A surface that mixes aromatic and aliphatic side chains with charges of both signs poses a double problem: a binder must cover the nonpolar patches while leaving nearby polar groups with partners or access to water. The site considered here, formed by strands and loops of a bacterial YdhG-like domain-containing protein, was such a surface, and the binder was a nanobody.

Target sequence: MDISEQVEAYLVGLPEPKQADLRQVHARMLSDFPDSRLWFTDGTNEEGKVVANPNIGYGVFALTYADGSSREFYRVGMSANSSGISVYVLGLDDKTYLSRTYGAEIGKASVTGYCIKFTRLSAIDADVLHAAMSHGMTIDHTA

Starting nanobody: QVQLQESGGGLVQAGGSLRLSCAASGNIDDIDEMGWYRQAPGKEREFVAAIYAGVGPLYADSVKGRFTISRDNAKNTVYLQMNSLKPEDTAVYYCASDRGKYWGQGTQVTVSS

Structure prediction before any mutation:
Amino acid sequence: MDISEQVEAYLVGLPEPKQADLRQVHARMLSDFPDSRLWFTDGTNEEGKVVANPNIGYGVFALTYADGSSREFYRVGMSANSSGISVYVLGLDDKTYLSRTYGAEIGKASVTGYCIKFTRLSAIDADVLHAAMSHGMTIDHTA
Amino acid sequence: QVQLQESGGGLVQAGGSLRLSCAASGNIDDIDEMGWYRQAPGKEREFVAAIYAGVGPLYADSVKGRFTISRDNAKNTVYLQMNSLKPEDTAVYYCASDRGKYWGQGTQVTVSS
Repeated sequence: MDISEQVEAYLVGLPEPKQADLRQVHARMLSDFPDSRLWFTDGTNEEGKVVANPNIGYGVFALTYADGSSREFYRVGMSANSSGISVYVLGLDDKTYLSRTYGAEIGKASVTGYCIKFTRLSAIDADVLHAAMSHGMTIDHTA
Repeated sequence: QVQLQESGGGLVQAGGSLRLSCAASGNIDDIDEMGWYRQAPGKEREFVAAIYAGVGPLYADSVKGRFTISRDNAKNTVYLQMNSLKPEDTAVYYCASDRGKYWGQGTQVTVSS
């Protein structure tokens, strides 16, 4: 299955209203970033064991480790779980950036150094969420 | 400040398994990522595996399919399950947070042939 088919298979398996909320966020990302890389991780290791939640990923950057090596990874991720919807903005150096920039405007969400978590899209400002995701897609990680 | 404490190292025969643990304490609310590095005698420290809370794991190519990283958020502990061990996996294994901001003291893993 290609990545788009894997994402669709994941989305159709989600309960409403969570499925509709994720589809709305996903569609807006595809519309605004049509040339960016799309990822899907089902959360399984190579033995087929579930070790993390599934994630839809957008964009690509080089995630650098302490030994100087780097690996490609997605810039922005989105996942559903039993408690809500999590959006991940990866590669930020300043752990206060998301909260300082979006926390007051976003609505009913928990905002950490890399994660915005909310129960329903209708409980938050979808434009503010998209602005946070768009920031993640455009950060210069090369410096 | 964050303190990291590894455990679970030891001597094992090739083909065997070990499970390493790394417990975090201190200002743990600020930890985004935890991971493992290793340093074999005469070599530079190298990345092994890492995990973000809520985001899937990443592995070095040399350990994919054999090693599994997992995280127990209730215990602030990350684990490295090492299966199908080879003599070349012999190293001191270090736990690290946030790609090397904090480090543990290391635990020795020795794989005999």

All structures and binding changes described here were predicted by computation, not observed in an experiment. Residues are numbered sequentially along each chain, without an antibody numbering scheme. Each candidate was built from, and compared with, the best design so far, called the incumbent.

The first candidate combined Asp30Asn in CDR1 with Gly54Leu in CDR2 and was predicted to perform far worse than the starting design. Both original residues had hydrogen-bonded through their backbones, Asp30 to target Lys95 and Gly54 to target Asn55 and Tyr88. The candidate could not be placed reliably on the target. Leucine may have crowded a close backbone approach, although the two changes were not separated.

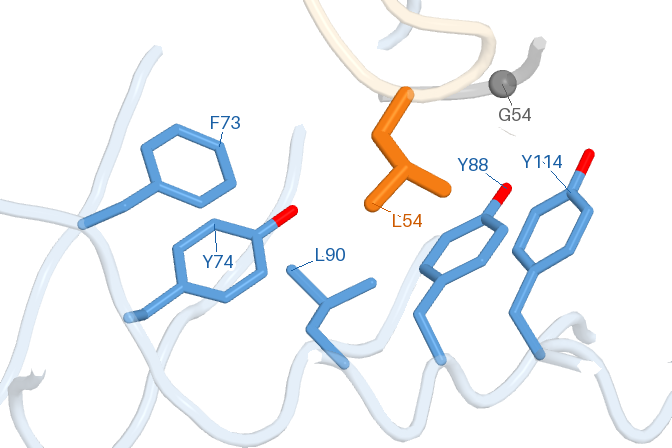
Gly54Leu among target Phe73, Tyr74, Tyr88, Leu90 and Tyr114, with the old side chain gray, the new one orange and target residues blue. The close-ups each come from a single predicted structure, whose polar contacts are dashed; the text goes by what most predictions agree on, which may be fewer bonds.

With Tyr52Ser in CDR2, the nanobody became a much weaker predicted binder. Tyr52 had only grazed target Leu63 and Tyr114, yet serine left the binding mode uncertain. Such light contacts hardly explained the loss; the large side chain may also have supported the loop's shape.

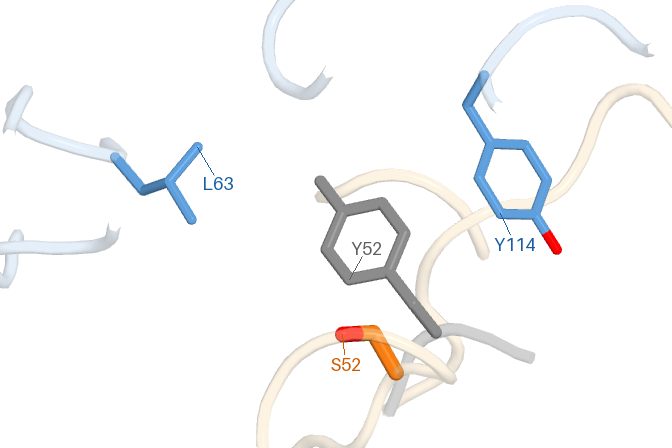
Tyr52Ser beside target Leu63 and Tyr114.

The computed affinity conferred by Leu58Phe, also in CDR2, exceeded that of the incumbent. Leucine had rested against target Phe73, whereas phenylalanine also reached Leu63 and Arg71, and the neighboring binder residue Tyr59 gained a backbone hydrogen bond to target Arg71. A broad, flat ring probably covered this strand surface better, outweighing contacts lost by binder Phe47, Gly54 and Pro57. The change was kept.

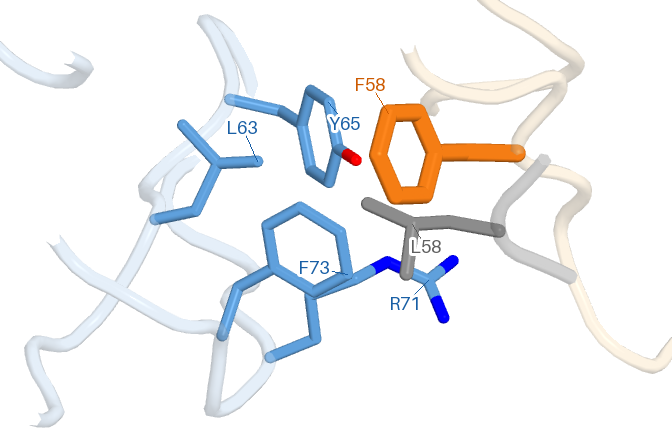
Leu58Phe with target Leu63, Tyr65, Arg71 and Phe73.

Together, Asp29Ser and Asp30Leu in CDR1 seemed to enhance predicted affinity. Position 29 had no persistent target contact with either side chain, and position 30 merely brushed target Lys95 before and after. The contacts therefore did not explain the gain, though shedding two carboxylates may have eased repulsion within an acidic loop. Both changes were carried forward.

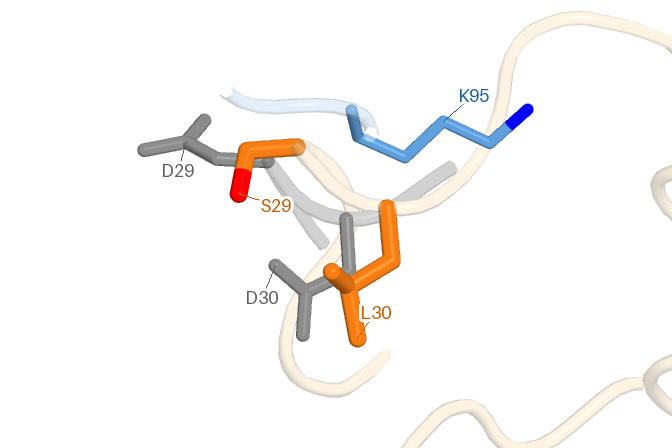
Asp29Ser and Asp30Leu near target Lys95.

The candidate bearing Tyr52Phe and Ala53Pro in CDR2 performed worse than the incumbent in the model. Tyr52 by now lay against target Leu90 and Tyr114, but phenylalanine only skimmed Leu63. Proline touched target Tyr114 without the backbone hydrogen bond that Ala53 had made to it. Either loss could have mattered.

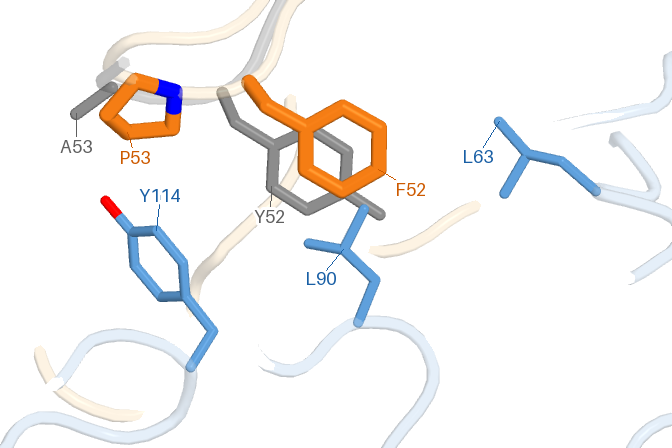
Tyr52Phe and Ala53Pro with target Leu63, Leu90 and Tyr114.

Introduced alone, Ala53Pro also made a weaker predicted binder. Again the backbone hydrogen bond to target Tyr114 gave way to simple packing. Proline has no amide hydrogen and restricts the backbone, and either property could have spoiled that bond.

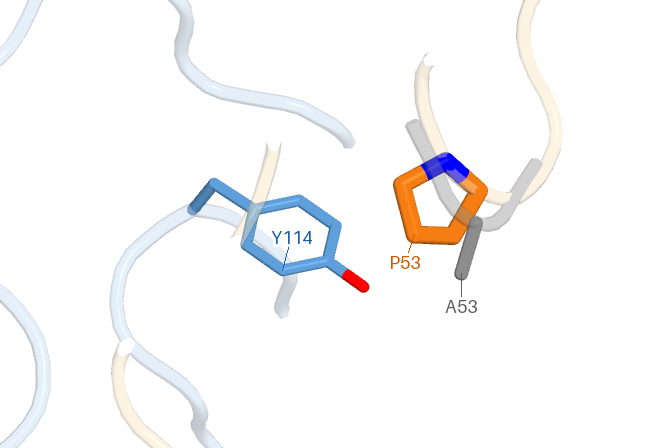
Ala53Pro beside target Tyr114.

The modelled affinity of Glu33Tyr, in CDR1, trailed the incumbent's by a wide margin. Both side chains made only glancing contact with target Tyr65, but CDR3 contacts shifted. Binder Asp98 lost its salt bridge to target Lys95. Binder Arg99 gave up its packing on target Leu63 and its hydrogen bond to the Thr64 backbone, instead leaning on Thr64 and pairing with Asp93. The damage thus appeared indirect, as though Glu33 had helped to position CDR3.

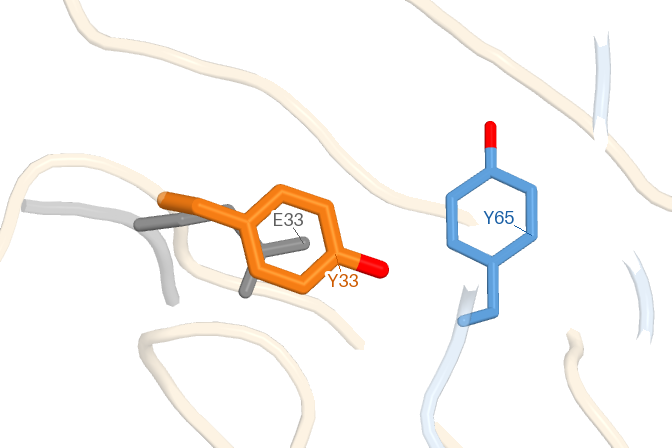
Glu33Tyr beside target Tyr65.

Pairing the reversion Leu30Asp with Tyr52Phe seemed to diminish computed affinity. The restored aspartate only brushed target Lys95 and Gly113, while phenylalanine settled on target Leu63 in place of Leu90 and Tyr114. Both candidates containing Phe52 had thus let go of Tyr114 at this position, but neither isolated the cost.

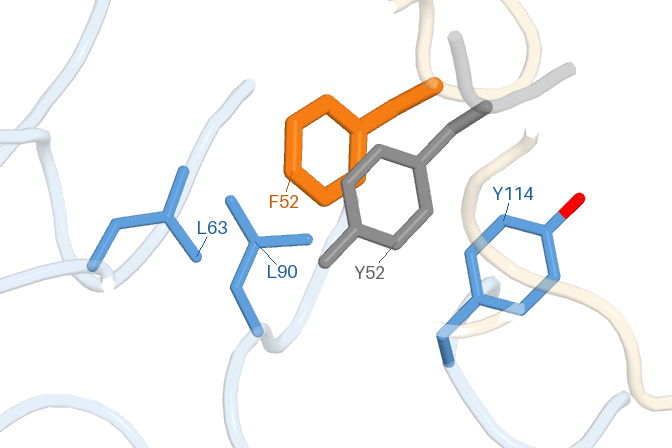
Tyr52Phe with target Leu63, Leu90 and Tyr114.

A candidate with Phe58Val in CDR2 and Arg99Met in CDR3 was predicted to perform far worse than the incumbent. Valine still met target Arg71 but no longer reached Phe73. Methionine preserved arginine's packing on target Leu63 and Tyr65 but, lacking a donor group, lost the hydrogen bond to the Thr64 backbone. The penalty could not be apportioned between them.

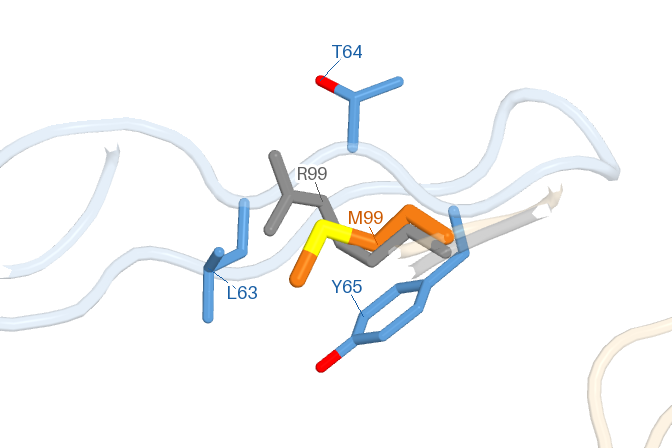
Arg99Met with target Leu63, Thr64 and Tyr65.

Once Asp32Leu was introduced into CDR1, the nanobody was expected to bind much more weakly. Leucine retained aspartate's packing on target Lys95 and Tyr114 and added Gly113, but the salt bridge to Lys95 disappeared. Even a new backbone hydrogen bond from binder Leu30 to that lysine did not compensate, suggesting that the charge was what this position supplied.

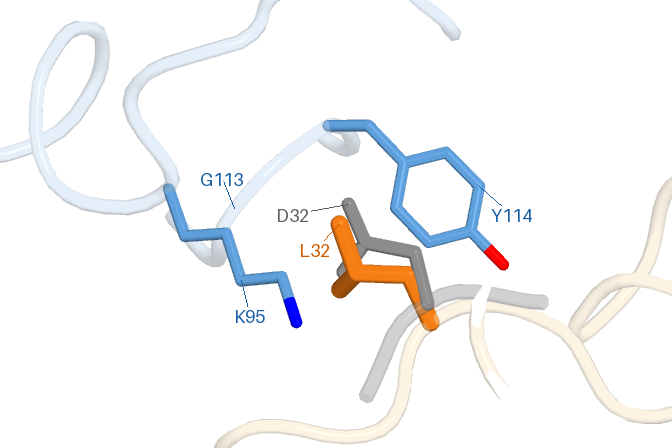
Asp32Leu with target Lys95, Gly113 and Tyr114.

The predicted affinity conferred by Tyr52Leu in CDR2 with Lys101Arg in CDR3 surpassed the incumbent's. Leucine kept contact with target Tyr114 while releasing Leu90, and binder Pro57 regained its contact with target Val51. Lys101 had scarcely met target Lys95; arginine hydrogen-bonded to the backbone of target Asp93, though it brought its positive charge close to Lys95. Both changes entered the incumbent.

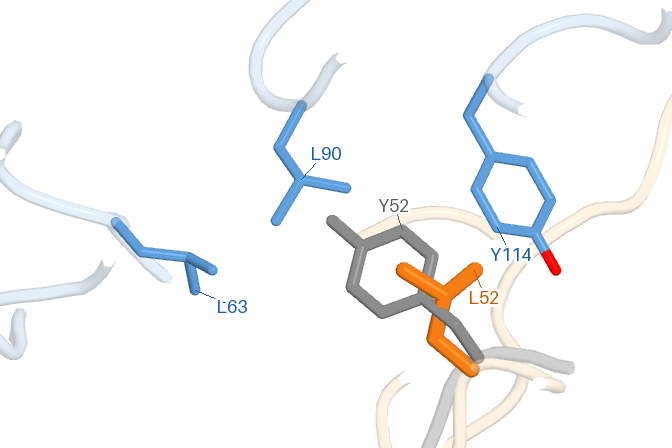
Tyr52Leu with target Leu63, Leu90 and Tyr114.

The reversion Arg101Lys seemed to leave modelled affinity intact, and the incumbent retained arginine. Lysine made no lasting target contact, so the hydrogen bond and the repulsion vanished together, perhaps cancelling. This pointed to Leu52 as the source of the preceding gain. Leucine may have offered the bulk that serine lacked in a shape that fitted better than a ring.

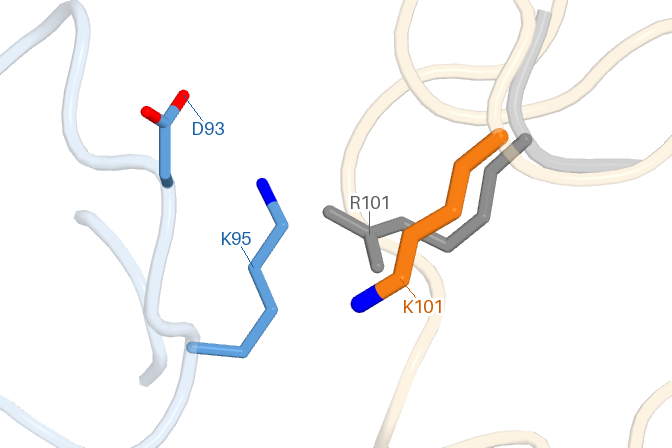
Arg101Lys near target Asp93 and Lys95.

The candidate carrying Phe58Tyr and Tyr59Phe in CDR2 performed worse than the incumbent in the prediction. Position 58 still lay on target Arg71 and Phe73, and the backbone at 59 still bonded to Arg71. These unchanged contacts left the loss from moving a hydroxyl group unexplained.

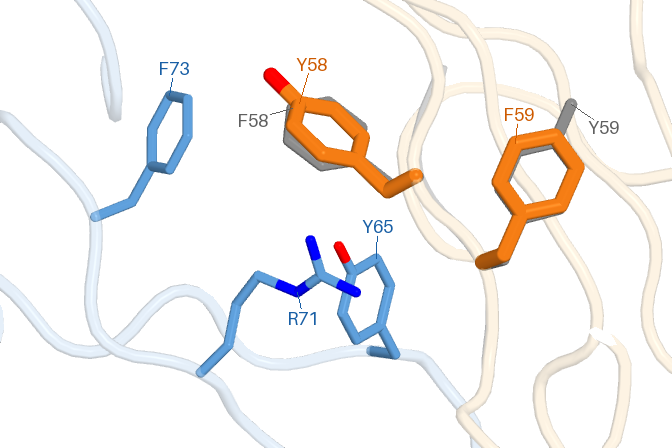
Phe58Tyr and Tyr59Phe with target Tyr65, Arg71 and Phe73.

With Glu33Asp in CDR1 and Phe58Lys in CDR2, the nanobody became a far weaker predicted binder. No dependable model of the complex emerged. Lysine would have replaced the ring covering target Arg71 and Phe73 with a charge that repels arginine. Glu33 had no regular target contact, but shortening it could also have contributed, given that position's earlier sensitivity.

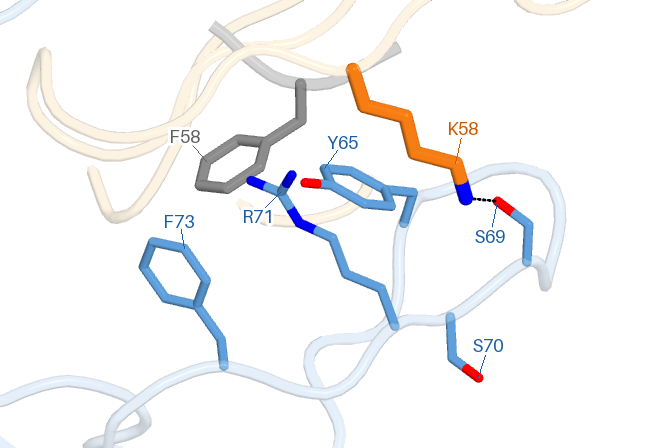
Phe58Lys among target Tyr65, Ser69, Ser70, Arg71 and Phe73.

The computed affinity of Pro57Met in CDR2 with Arg101Tyr in CDR3 fell short of the incumbent's. Methionine touched target Val51 as proline had, while tyrosine lost the bond to the target Asp93 backbone and found no stable replacement. Binder Ser29 gained contacts with target Thr112 and Gly113, but binder Asp32 lost its salt bridge to Lys95 and Leu52 left Tyr114. This wider rearrangement probably mattered, whichever change caused it.

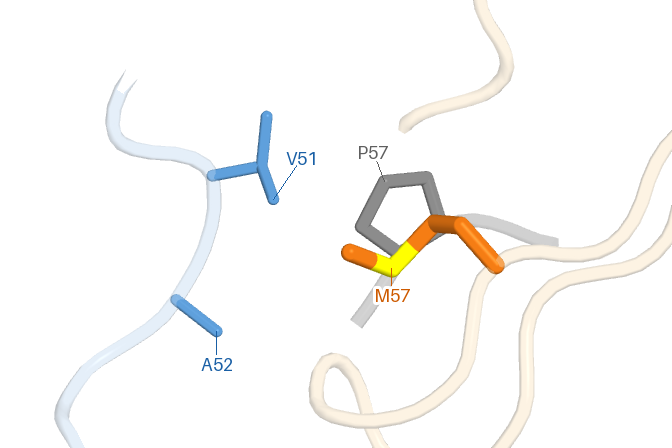
Pro57Met beside target Val51 and Ala52.

Asp98Thr and Gly100Arg, both in CDR3, seemed to diminish predicted affinity severely. Asp98 had packed against target Lys95 and formed a salt bridge with it, while Gly100 lay at the fringe of target Ala66. The candidate had no well-defined bound position. Removing an acid and adding a bulky base could each have disfavored a site presenting lysine.

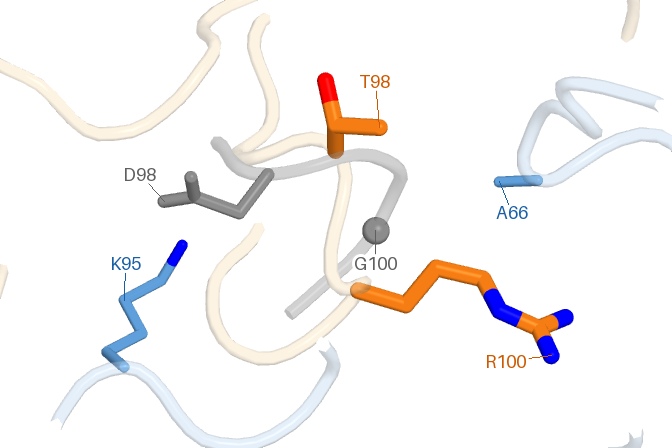
Asp98Thr and Gly100Arg near target Ala66 and Lys95, with the variant laid onto the earlier design's pose.

The best design overall therefore carried Asp29Ser, Asp30Leu, Tyr52Leu, Leu58Phe and Lys101Arg. It was predicted to bind far better than the starting nanobody, with a confidently modelled interface.

Final nanobody: QVQLQESGGGLVQAGGSLRLSCAASGNISLIDEMGWYRQAPGKEREFVAAILAGVGPFYADSVKGRFTISRDNAKNTVYLQMNSLKPEDTAVYYCASDRGRYWGQGTQVTVSS

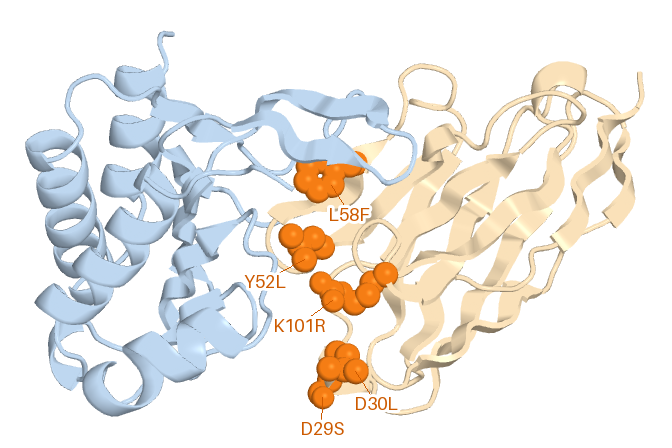
The whole final complex, with the target pale blue, the binder pale orange and side chains that differ from the start shown as orange spheres.

For this target, the predictions favored acidic side chains at binder positions 32 and 98, both pairing with target Lys95. They favored phenylalanine at 58 over target Arg71 and Phe73, leucine at 52 against Tyr114, and arginine at 99, which combined packing on target Leu63 and Tyr65 with a hydrogen bond to the Thr64 backbone. Binder Ala53 and Gly54 supplied backbone hydrogen bonds, while Val55 and Pro57 added nonpolar contact. In the unvaried framework, Tyr37, Phe47 and Trp103 covered target Tyr65 and Ala66, and Lys64 paired with target Glu46. Serine and leucine were jointly preferred at binder positions 29 and 30, and either arginine or lysine served at 101.

The predictions argued most directly against serine at binder position 52, proline at 53, tyrosine at 33 and leucine in place of the acid at 32. On the weaker evidence of paired changes, they also discouraged bulk at 54 or 100, phenylalanine at 52, valine, lysine or tyrosine at 58, and giving up Asp98 or Arg99.